# Reading a nanobody interface on GTP pyrophosphokinase

The binder, a nanobody, covers a patch of GTP pyrophosphokinase where two helices and their neighbouring loops present a mixture of hydrophobic, polar and acidic side chains. Every structure here is modelled, and each effect on binding comes from calculation rather than experiment.

Target sequence: MSSLERAIALAAQAHAGQVDKGGAPYILHPLRVMLRLTHPEARIVAVLHDVLEDCPITPEQLRGEGFSEEVLAALLALTKVAGEDYPAFIRRAGANPLARQVKLADLAENSDLSRIPEPGAEDLRRLEKYRQATDYLNSLACD

Starting nanobody: QVQLQESGGGLVQAGGSLRLSCAASGNTSSVGSMGWYRQAPGKEREFVAAILPLGGTFYADSVKGRFTISRDNAKNTVYLQMNSLKPEDTAVYYCASGRRGYWGQGTQVTVSS

Predicted starting complex, target first:
């Protein structure tokens, strides 16, 4: 069974050299998302949540690393599929309780205006999209 | 922007070997993980192998022990050494960058029985 330390090491290896829009090391994003959570499996999912989307490795390779089926199912729920519109993706992510927690943390991190000092019109449109997704996902927790 | 160019494909007899190369050009500082996929006629594109920037490797079960992925960071090139080739390895082989959307044009590998 794999550990949080193994997940962090794998994500760091996979994202090495990748930068965000502001030129910072991309690995900082999944680390910040992970730090918003306290549940151990949620932290593992958070730190790995972009590996399947941004790296040419598959769920089978992650299973071979010892990650649980619960972690893998959540990672798949957090990975957009071809042709899926954003509301459909959010509904699918919300249907998995572990993925839902991680997606809420991811949305909170992406909505942090302190890292966008002069937001333009596109930034504000993304923030509204994120607010709507957050409201939807929170509504499921009350159901 | 990253451009990926495959080479080294061809026709080979079963049991033979080929070495594929994938040279990355453009903004190579952002290439990241690199890998190989393949697509046989009438089948979906399937994973073959990947190598992470810091050296970790992954292989599909169907090629493990026969194929070896490696990289030369100085040349921004990834290699796939394919040994003990079988007719079922016949496919177009595509190089992929870790960031989605970067694929090569593909190189044909044909293994005759």
């Amino acid at each position: 069974m794999s550990s949080l330390e193994r997940a962090i090491a794998l994500a760091a290896q996979a994202h090495a050299g990748q930068v965000d829009k502001g030129g910072a090391p991309y690995i900082l994003h999944p680390l910040r998302v992970m730090l918003r959570l306290t549940h151990p499996e949620a932290r593992i999912v958070a730190v790995l949540h972009d590996v399947l989307e941004d790296c040419p490795i598959t769920p089978e390779q992650l299973r071979g690393e010892g990650f649980s089926e619960e972690v893998l199912a959540a990672l798949l729920a957090l990975t957009k599929v071809a042709g899926e519109d954003y509301p459909a993706f959010i509904r699918r992510a919300g249907a998995n309780p572990l993925a839902r927690q991680v997606k809420l943390a991811d949305l909170a991190e992406n909505s942090d205006l302190s890292r966008i000092p002069e937001p333009g019109a596109e930034d504000l449109r993304r923030l509204e999209k994120y607010r709507q997704a957050t409201d939807y996902l929170n509504s499921l927790a009350c159901d | 922007q990253v451009q990926l160019q495959e080479s080294g494909g061809g026709l080979v007899q079963a049991g033979g070997s080929l070495r594929l190369s994938c040279a990355a050009s453009g903004n190579t500082s952002s290439v990241g993980s690199m890998g190989w996929y393949r697509q046989a006629p009438g089948k979906e594109r399937e994973f073959v192998a990947a190598i992470l920037p810091l050296g970790g490797t992954f292989y599909a079960d169907s090629v493990k022990g026969r194929f070896t992925i490696s990289r030369d960071n100085a040349k921004n090139t990834v290699y796939l050494q394919m040994n003990s080739l079988k007719p079922e390895d016949t496919a177009v082989y595509y190089c992929a960058s870790g960031r989605r959307g970067y694929w090569g044009q593909g190189t044909q590998v044909t293994v005759s029985s």

Residues are numbered sequentially along each chain, not by an antibody scheme. Each variant makes one replacement in the incumbent, the best design so far, and is compared with it.

## Arg100 to Pro

Arg100, in the binder's CDR3, forms a salt bridge with target Glu53. How does Arg100 to Pro alter recognition of the target?

Predicted recognition worsens, and the model cannot place the binder reliably. Proline removes the positive charge and constrains the backbone, and either could be responsible.

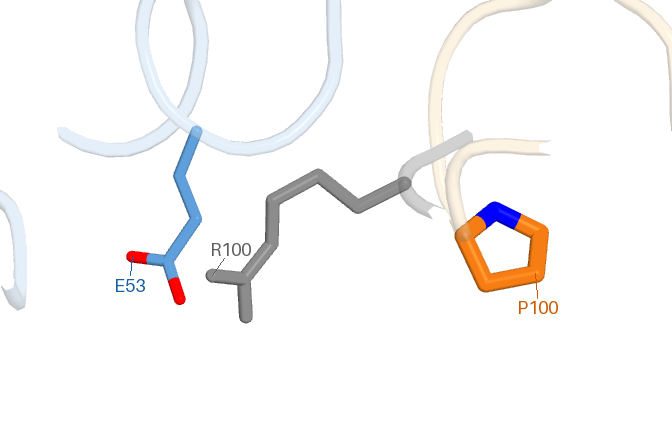
Arg100 to Pro, overlaid on the earlier pose near Glu53, with the old side chain gray, the new one orange and target residues blue. In every panel, a dashed line is a polar contact in that particular model; the description keeps to bonds found in a majority of the models.

## Leu52 to Ile

The binder's Leu52, in CDR2, rests against target Gln13 and Ala14. If you tried Leu52 to Ile, what would you anticipate for binding?

A predicted decline, with no dependable binding arrangement. Isoleucine is similarly hydrophobic but branches closer to the backbone, which may suit this spot poorly.

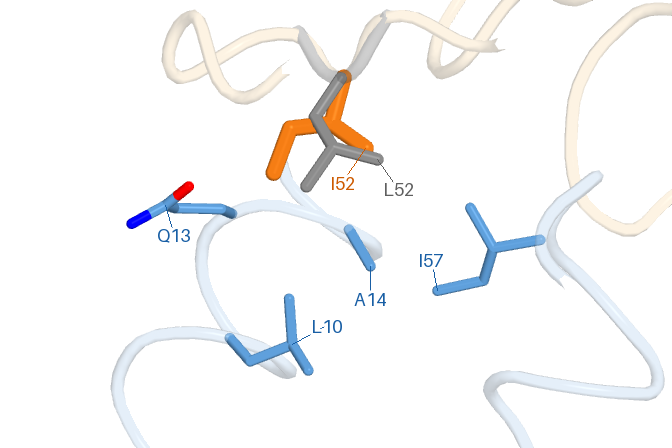
Leu52 to Ile, overlaid on the earlier pose near target Leu10, Gln13, Ala14 and Ile57.

## Ala50 to Val

Ala50, in CDR2, lies against target Pro56. Is binding preserved in the Ala50 to Val variant?

No, predicted binding is reduced, and the binder's placement becomes uncertain. Valine's extra methyl groups may crowd the target loop.

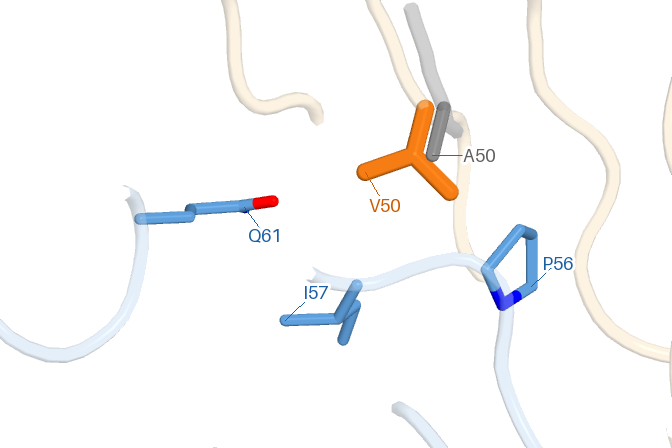
Ala50 to Val, with target Pro56, Ile57 and Gln61.

## Arg99 to Asn

Arg99, in CDR3, touches target Gln18 and makes a backbone-to-backbone hydrogen bond with target Asp54. Should I expect Arg99 to Asn to leave binding intact, or change it?

Expect it to stay intact, so the incumbent stands. Asn99 leaves Gln18 but touches Asp54 and keeps the backbone bond, which needs no particular side chain. Binder Leu52 gains contact with target Ile57, and Arg100 hydrogen-bonds to the target backbone at Leu52 and Cys55, with no net benefit.

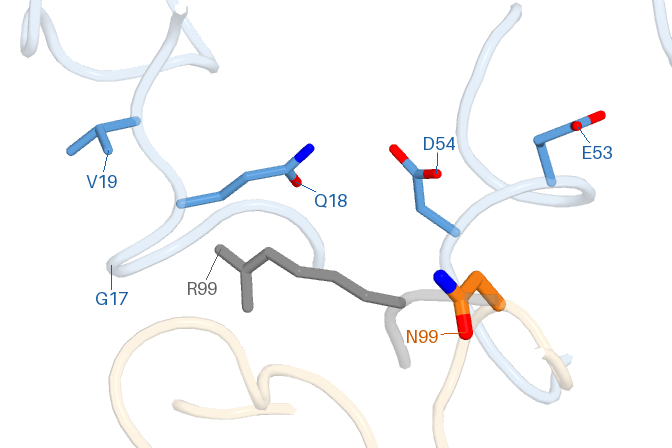
Arg99 to Asn, with target Gln18, Glu53 and Asp54.

## Ser33 to Ala

Ser33, in CDR1, sits against target Pro56. What verdict would you give Ser33 to Ala?

Favourable: predicted binding goes up, and this variant becomes the incumbent. Ala33 contacts target Cys55 instead. Burying a hydroxyl without a hydrogen-bond partner is costly, so a plain methyl group probably suits this nonpolar stretch better.

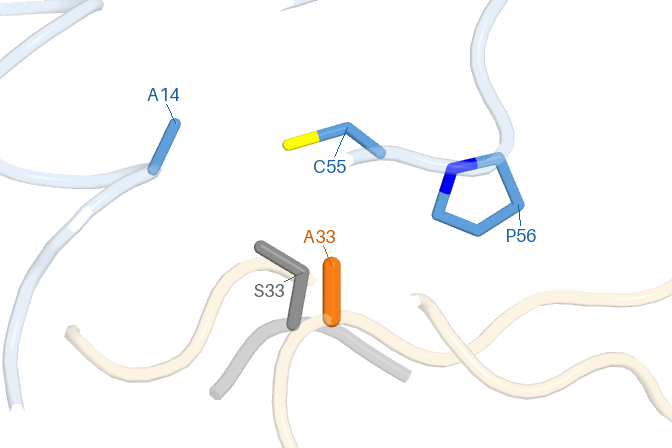
Ser33 to Ala, with target Ala14, Cys55 and Pro56.

## Gly35 to Tyr

Gly35, in CDR1, only grazes target Pro56. If Gly35 to Tyr were made, would you call the result a stronger or weaker binder?

Much weaker, by prediction, and no trustworthy complex emerges. A large ring probably takes up space that the target loop needs.

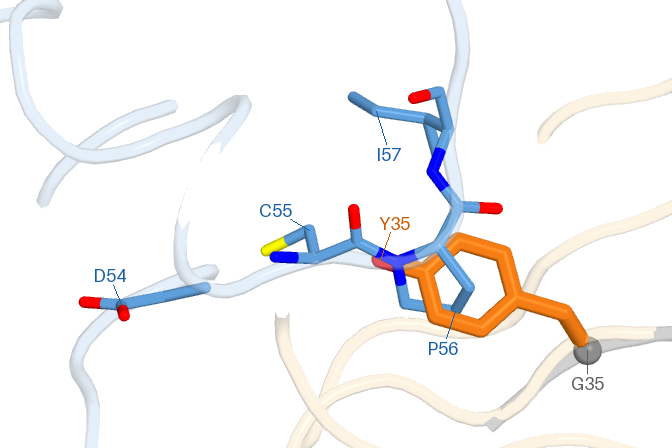
Gly35 to Tyr, overlaid on the earlier pose near target Asp54, Cys55, Pro56 and Ile57.

## Gly56 to Leu

The binder's Gly56, in CDR2, hardly reaches target Gln13. How does Gly56 to Leu alter recognition?

Predicted recognition improves greatly, and the incumbent now carries Ala33 and Leu56. Leucine settles against Gln13, while framework Tyr37 gains a hydrogen bond to the backbone of target Pro56. The new side chain likely fills vacant space beside the helix and may help seat the whole binder.

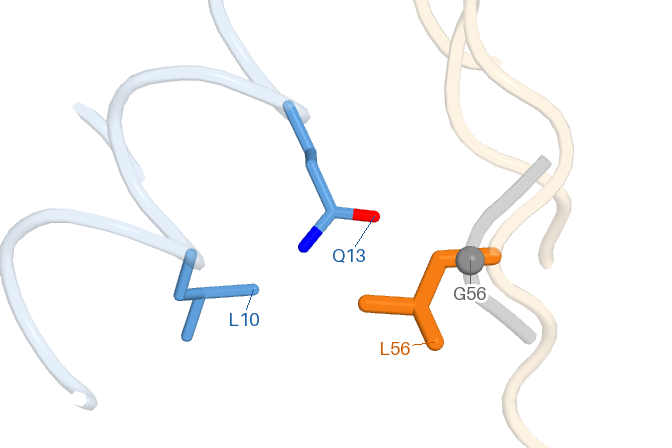
Gly56 to Leu, with target Leu10 and Gln13.

## Leu52 to Pro

Binder Leu52 still contacts target Gln13 and Ala14. If you tried Leu52 to Pro, what would you anticipate?

A steep predicted decline, with the docking left unresolved. Proline lacks leucine's reach toward the helix and may also distort CDR2.

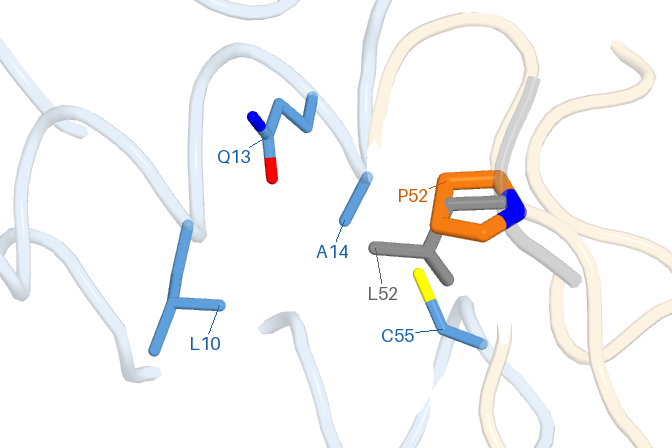
Leu52 to Pro, with target Leu10, Gln13, Ala14 and Cys55.

## Tyr59 to Phe

Tyr59, in CDR2, makes only glancing contact with target Gln61. Is binding preserved in the Tyr59 to Phe variant?

Yes, predicted binding is essentially preserved, and the incumbent stays. Phe59 is equally peripheral, suggesting that the hydroxyl contributes little.

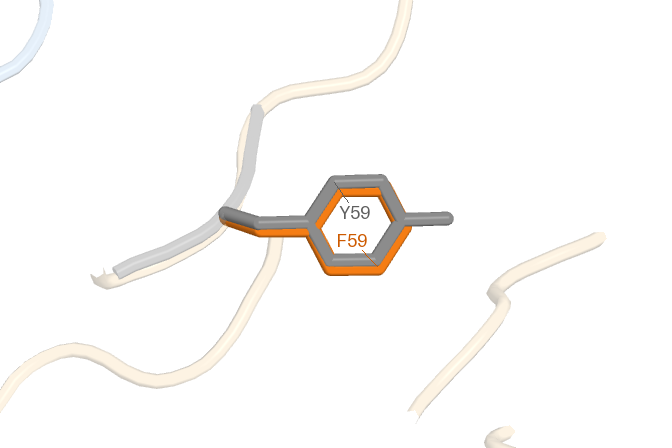
Tyr59 to Phe, with no target residue near enough to draw.

## Pro53 to Val

Pro53, in CDR2, nestles against target Ala14 and Ala16. Should I expect Pro53 to Val to leave binding intact, or change it?

Expect a change for the worse. Val53 keeps Ala16 but loses Ala14. That loss may matter, as may the absence of proline's ring to hold the loop in shape.

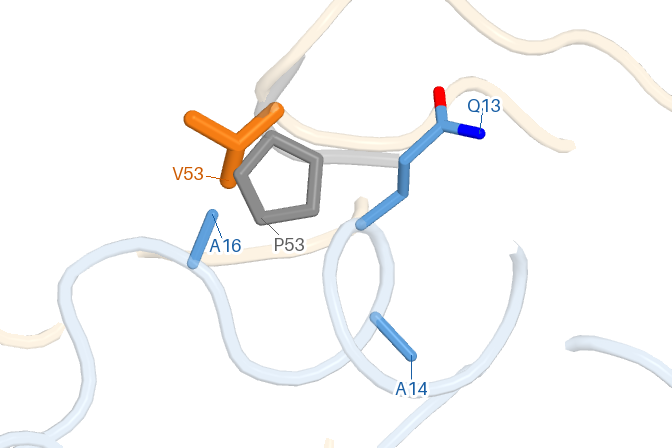
Pro53 to Val, with target Gln13, Ala14 and Ala16.

## Phe58 to Lys

Phe58, in CDR2, spans target Leu10, Ile57, Gln61 and Glu65. What verdict would you give Phe58 to Lys?

Very unfavourable: predicted binding drops sharply, and the model finds no convincing fit. Lysine could in principle pair with Glu65, but a flexible, charged chain is probably a poor substitute for a broad hydrophobic ring.

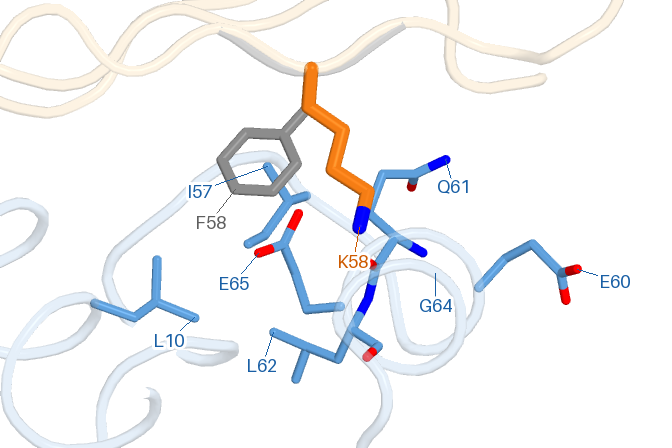
Phe58 to Lys, overlaid on the earlier pose near target Leu10, Ile57, Gln61 and Glu65.

## Gly35 to Tyr alongside Leu56

With binder Leu56 in place, Gly35 still just brushes target Pro56. Would Gly35 to Tyr now give a stronger or weaker binder?

The prediction is again much weaker, without a reliable placement. The change in CDR2 apparently makes no room for a ring here.

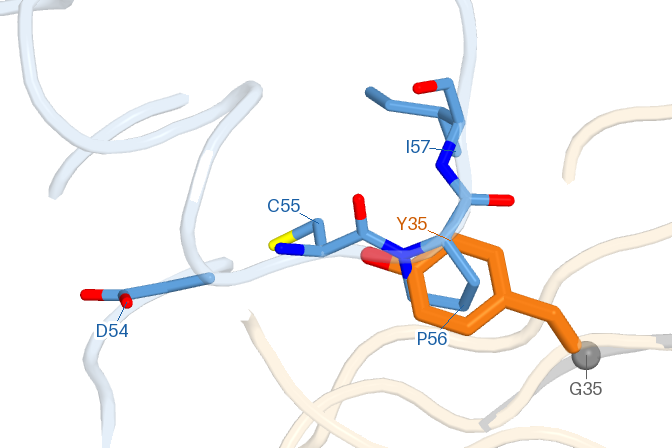
Gly35 to Tyr, overlaid on the earlier pose near target Asp54, Cys55, Pro56 and Ile57.

## Leu52 to Phe

Binder Leu52 meets the target helix at Gln13 and Ala14. How does Leu52 to Phe alter recognition?

Predicted recognition improves, and Phe52 joins Ala33 and Leu56 in the incumbent. The ring keeps both contacts and adds target Leu10, Cys55 and Ile57, although binder Pro53 loses Ala14. Phenylalanine seems to bridge helix and loop. Like leucine, and unlike isoleucine or proline, it carries its bulk away from the backbone.

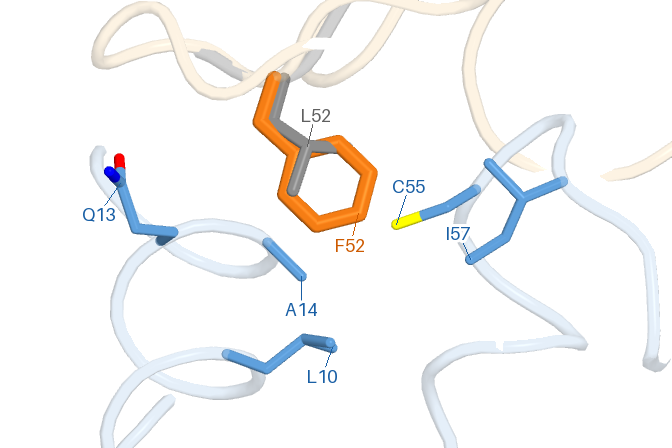
Leu52 to Phe, with target Leu10, Gln13, Ala14, Cys55 and Ile57.

## Ala50 to Gly

Binder Ala50 now only skims target Pro56 and Ile57. If you tried Ala50 to Gly, what would you anticipate?

A large predicted decline. Gly50 remains marginally in touch with Pro56. Binder Ala33 and Phe47 gain contact with that proline, but Tyr37 loses its hydrogen bond to it and its contact with target Thr58, and Phe47 loses target Ile57. Since valine also fares worse, alanine's methyl may act as a well-sized spacer.

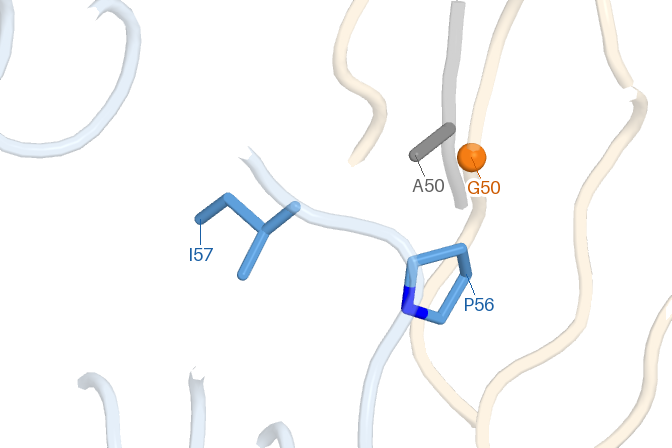
Ala50 to Gly, with target Pro56 and Ile57.

## Phe58 to Gln

In this incumbent, Phe58 covers target Ile57, Gln61 and Glu65. Is binding preserved in the Phe58 to Gln variant?

No, predicted binding is greatly reduced, and the complex is poorly defined. Neutral glutamine suffers as lysine does, which points to the missing ring more than to charge.

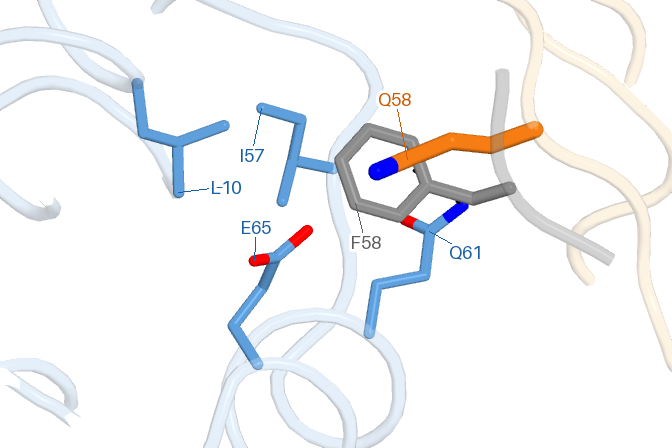
Phe58 to Gln, with target Leu10, Ile57, Gln61 and Glu65.

## Leu56 to Tyr

Binder Leu56 leans on target Gln13. Should I expect Leu56 to Tyr to leave binding intact, or change it?

Expect it to remain intact, so leucine stays. Tyr56 keeps Gln13, reaches target Leu10 and Glu65, and hydrogen-bonds to the latter. Binder Pro53 regains target Ala14, while Phe47 loses target Thr58. The contacts do not explain why this broader reach brings no gain.

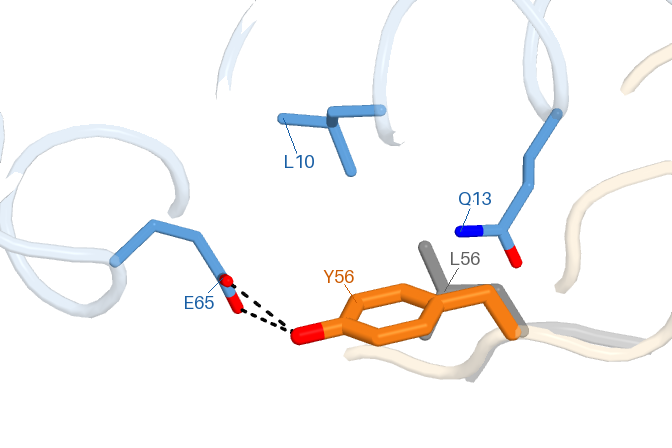
Leu56 to Tyr, with target Leu10, Gln13 and Glu65.

## The best design

The best design combines Ser33 to Ala, Gly56 to Leu and Leu52 to Phe. It is predicted to bind far better than the starting nanobody, with a confidently modelled interface.

Final sequence: QVQLQESGGGLVQAGGSLRLSCAASGNTSSVGAMGWYRQAPGKEREFVAAIFPLGLTFYADSVKGRFTISRDNAKNTVYLQMNSLKPEDTAVYYCASGRRGYWGQGTQVTVSS

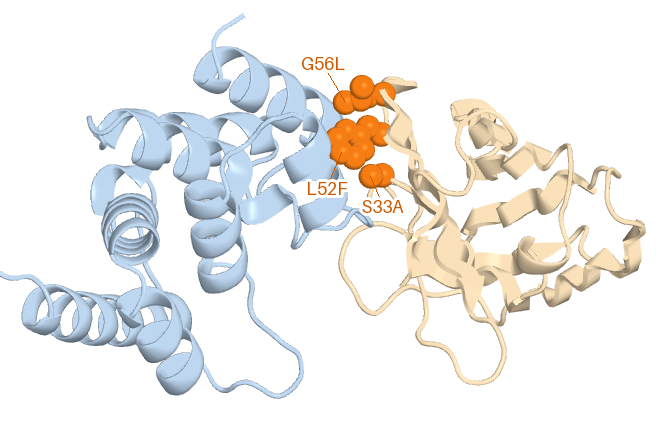
The final complex, with the target pale blue, the binder pale orange and the side chains that differ from the start as orange spheres.

## What this target wants

The predictions favour an interface carried by hydrophobic CDR2 side chains. Binder Phe52 links the target's Leu10, Gln13 and Ala14 to its Cys55 and Ile57, and binder Phe58 covers target Ile57, Gln61 and Glu65. Binder position 56 benefits from a substantial side chain against Gln13, with leucine and tyrosine comparable. Pro53 and the untested Leu54 cover target Ala16.

Facing the target's Cys55 and Pro56, the predictions favour small binder residues: alanine at 33 and 50, and glycine over tyrosine at 35. Framework Tyr37 and Phe47, also untested, hold the same loop. On the starting design, arginine is preferred to proline at binder position 100, while 99 accepts asparagine; later, 59 accepts phenylalanine.

In the binder, the predictions argue against isoleucine or proline at 52, lysine or glutamine at 58, valine at 53, a bulky ring at 35, and either enlarging or removing the methyl group at 50.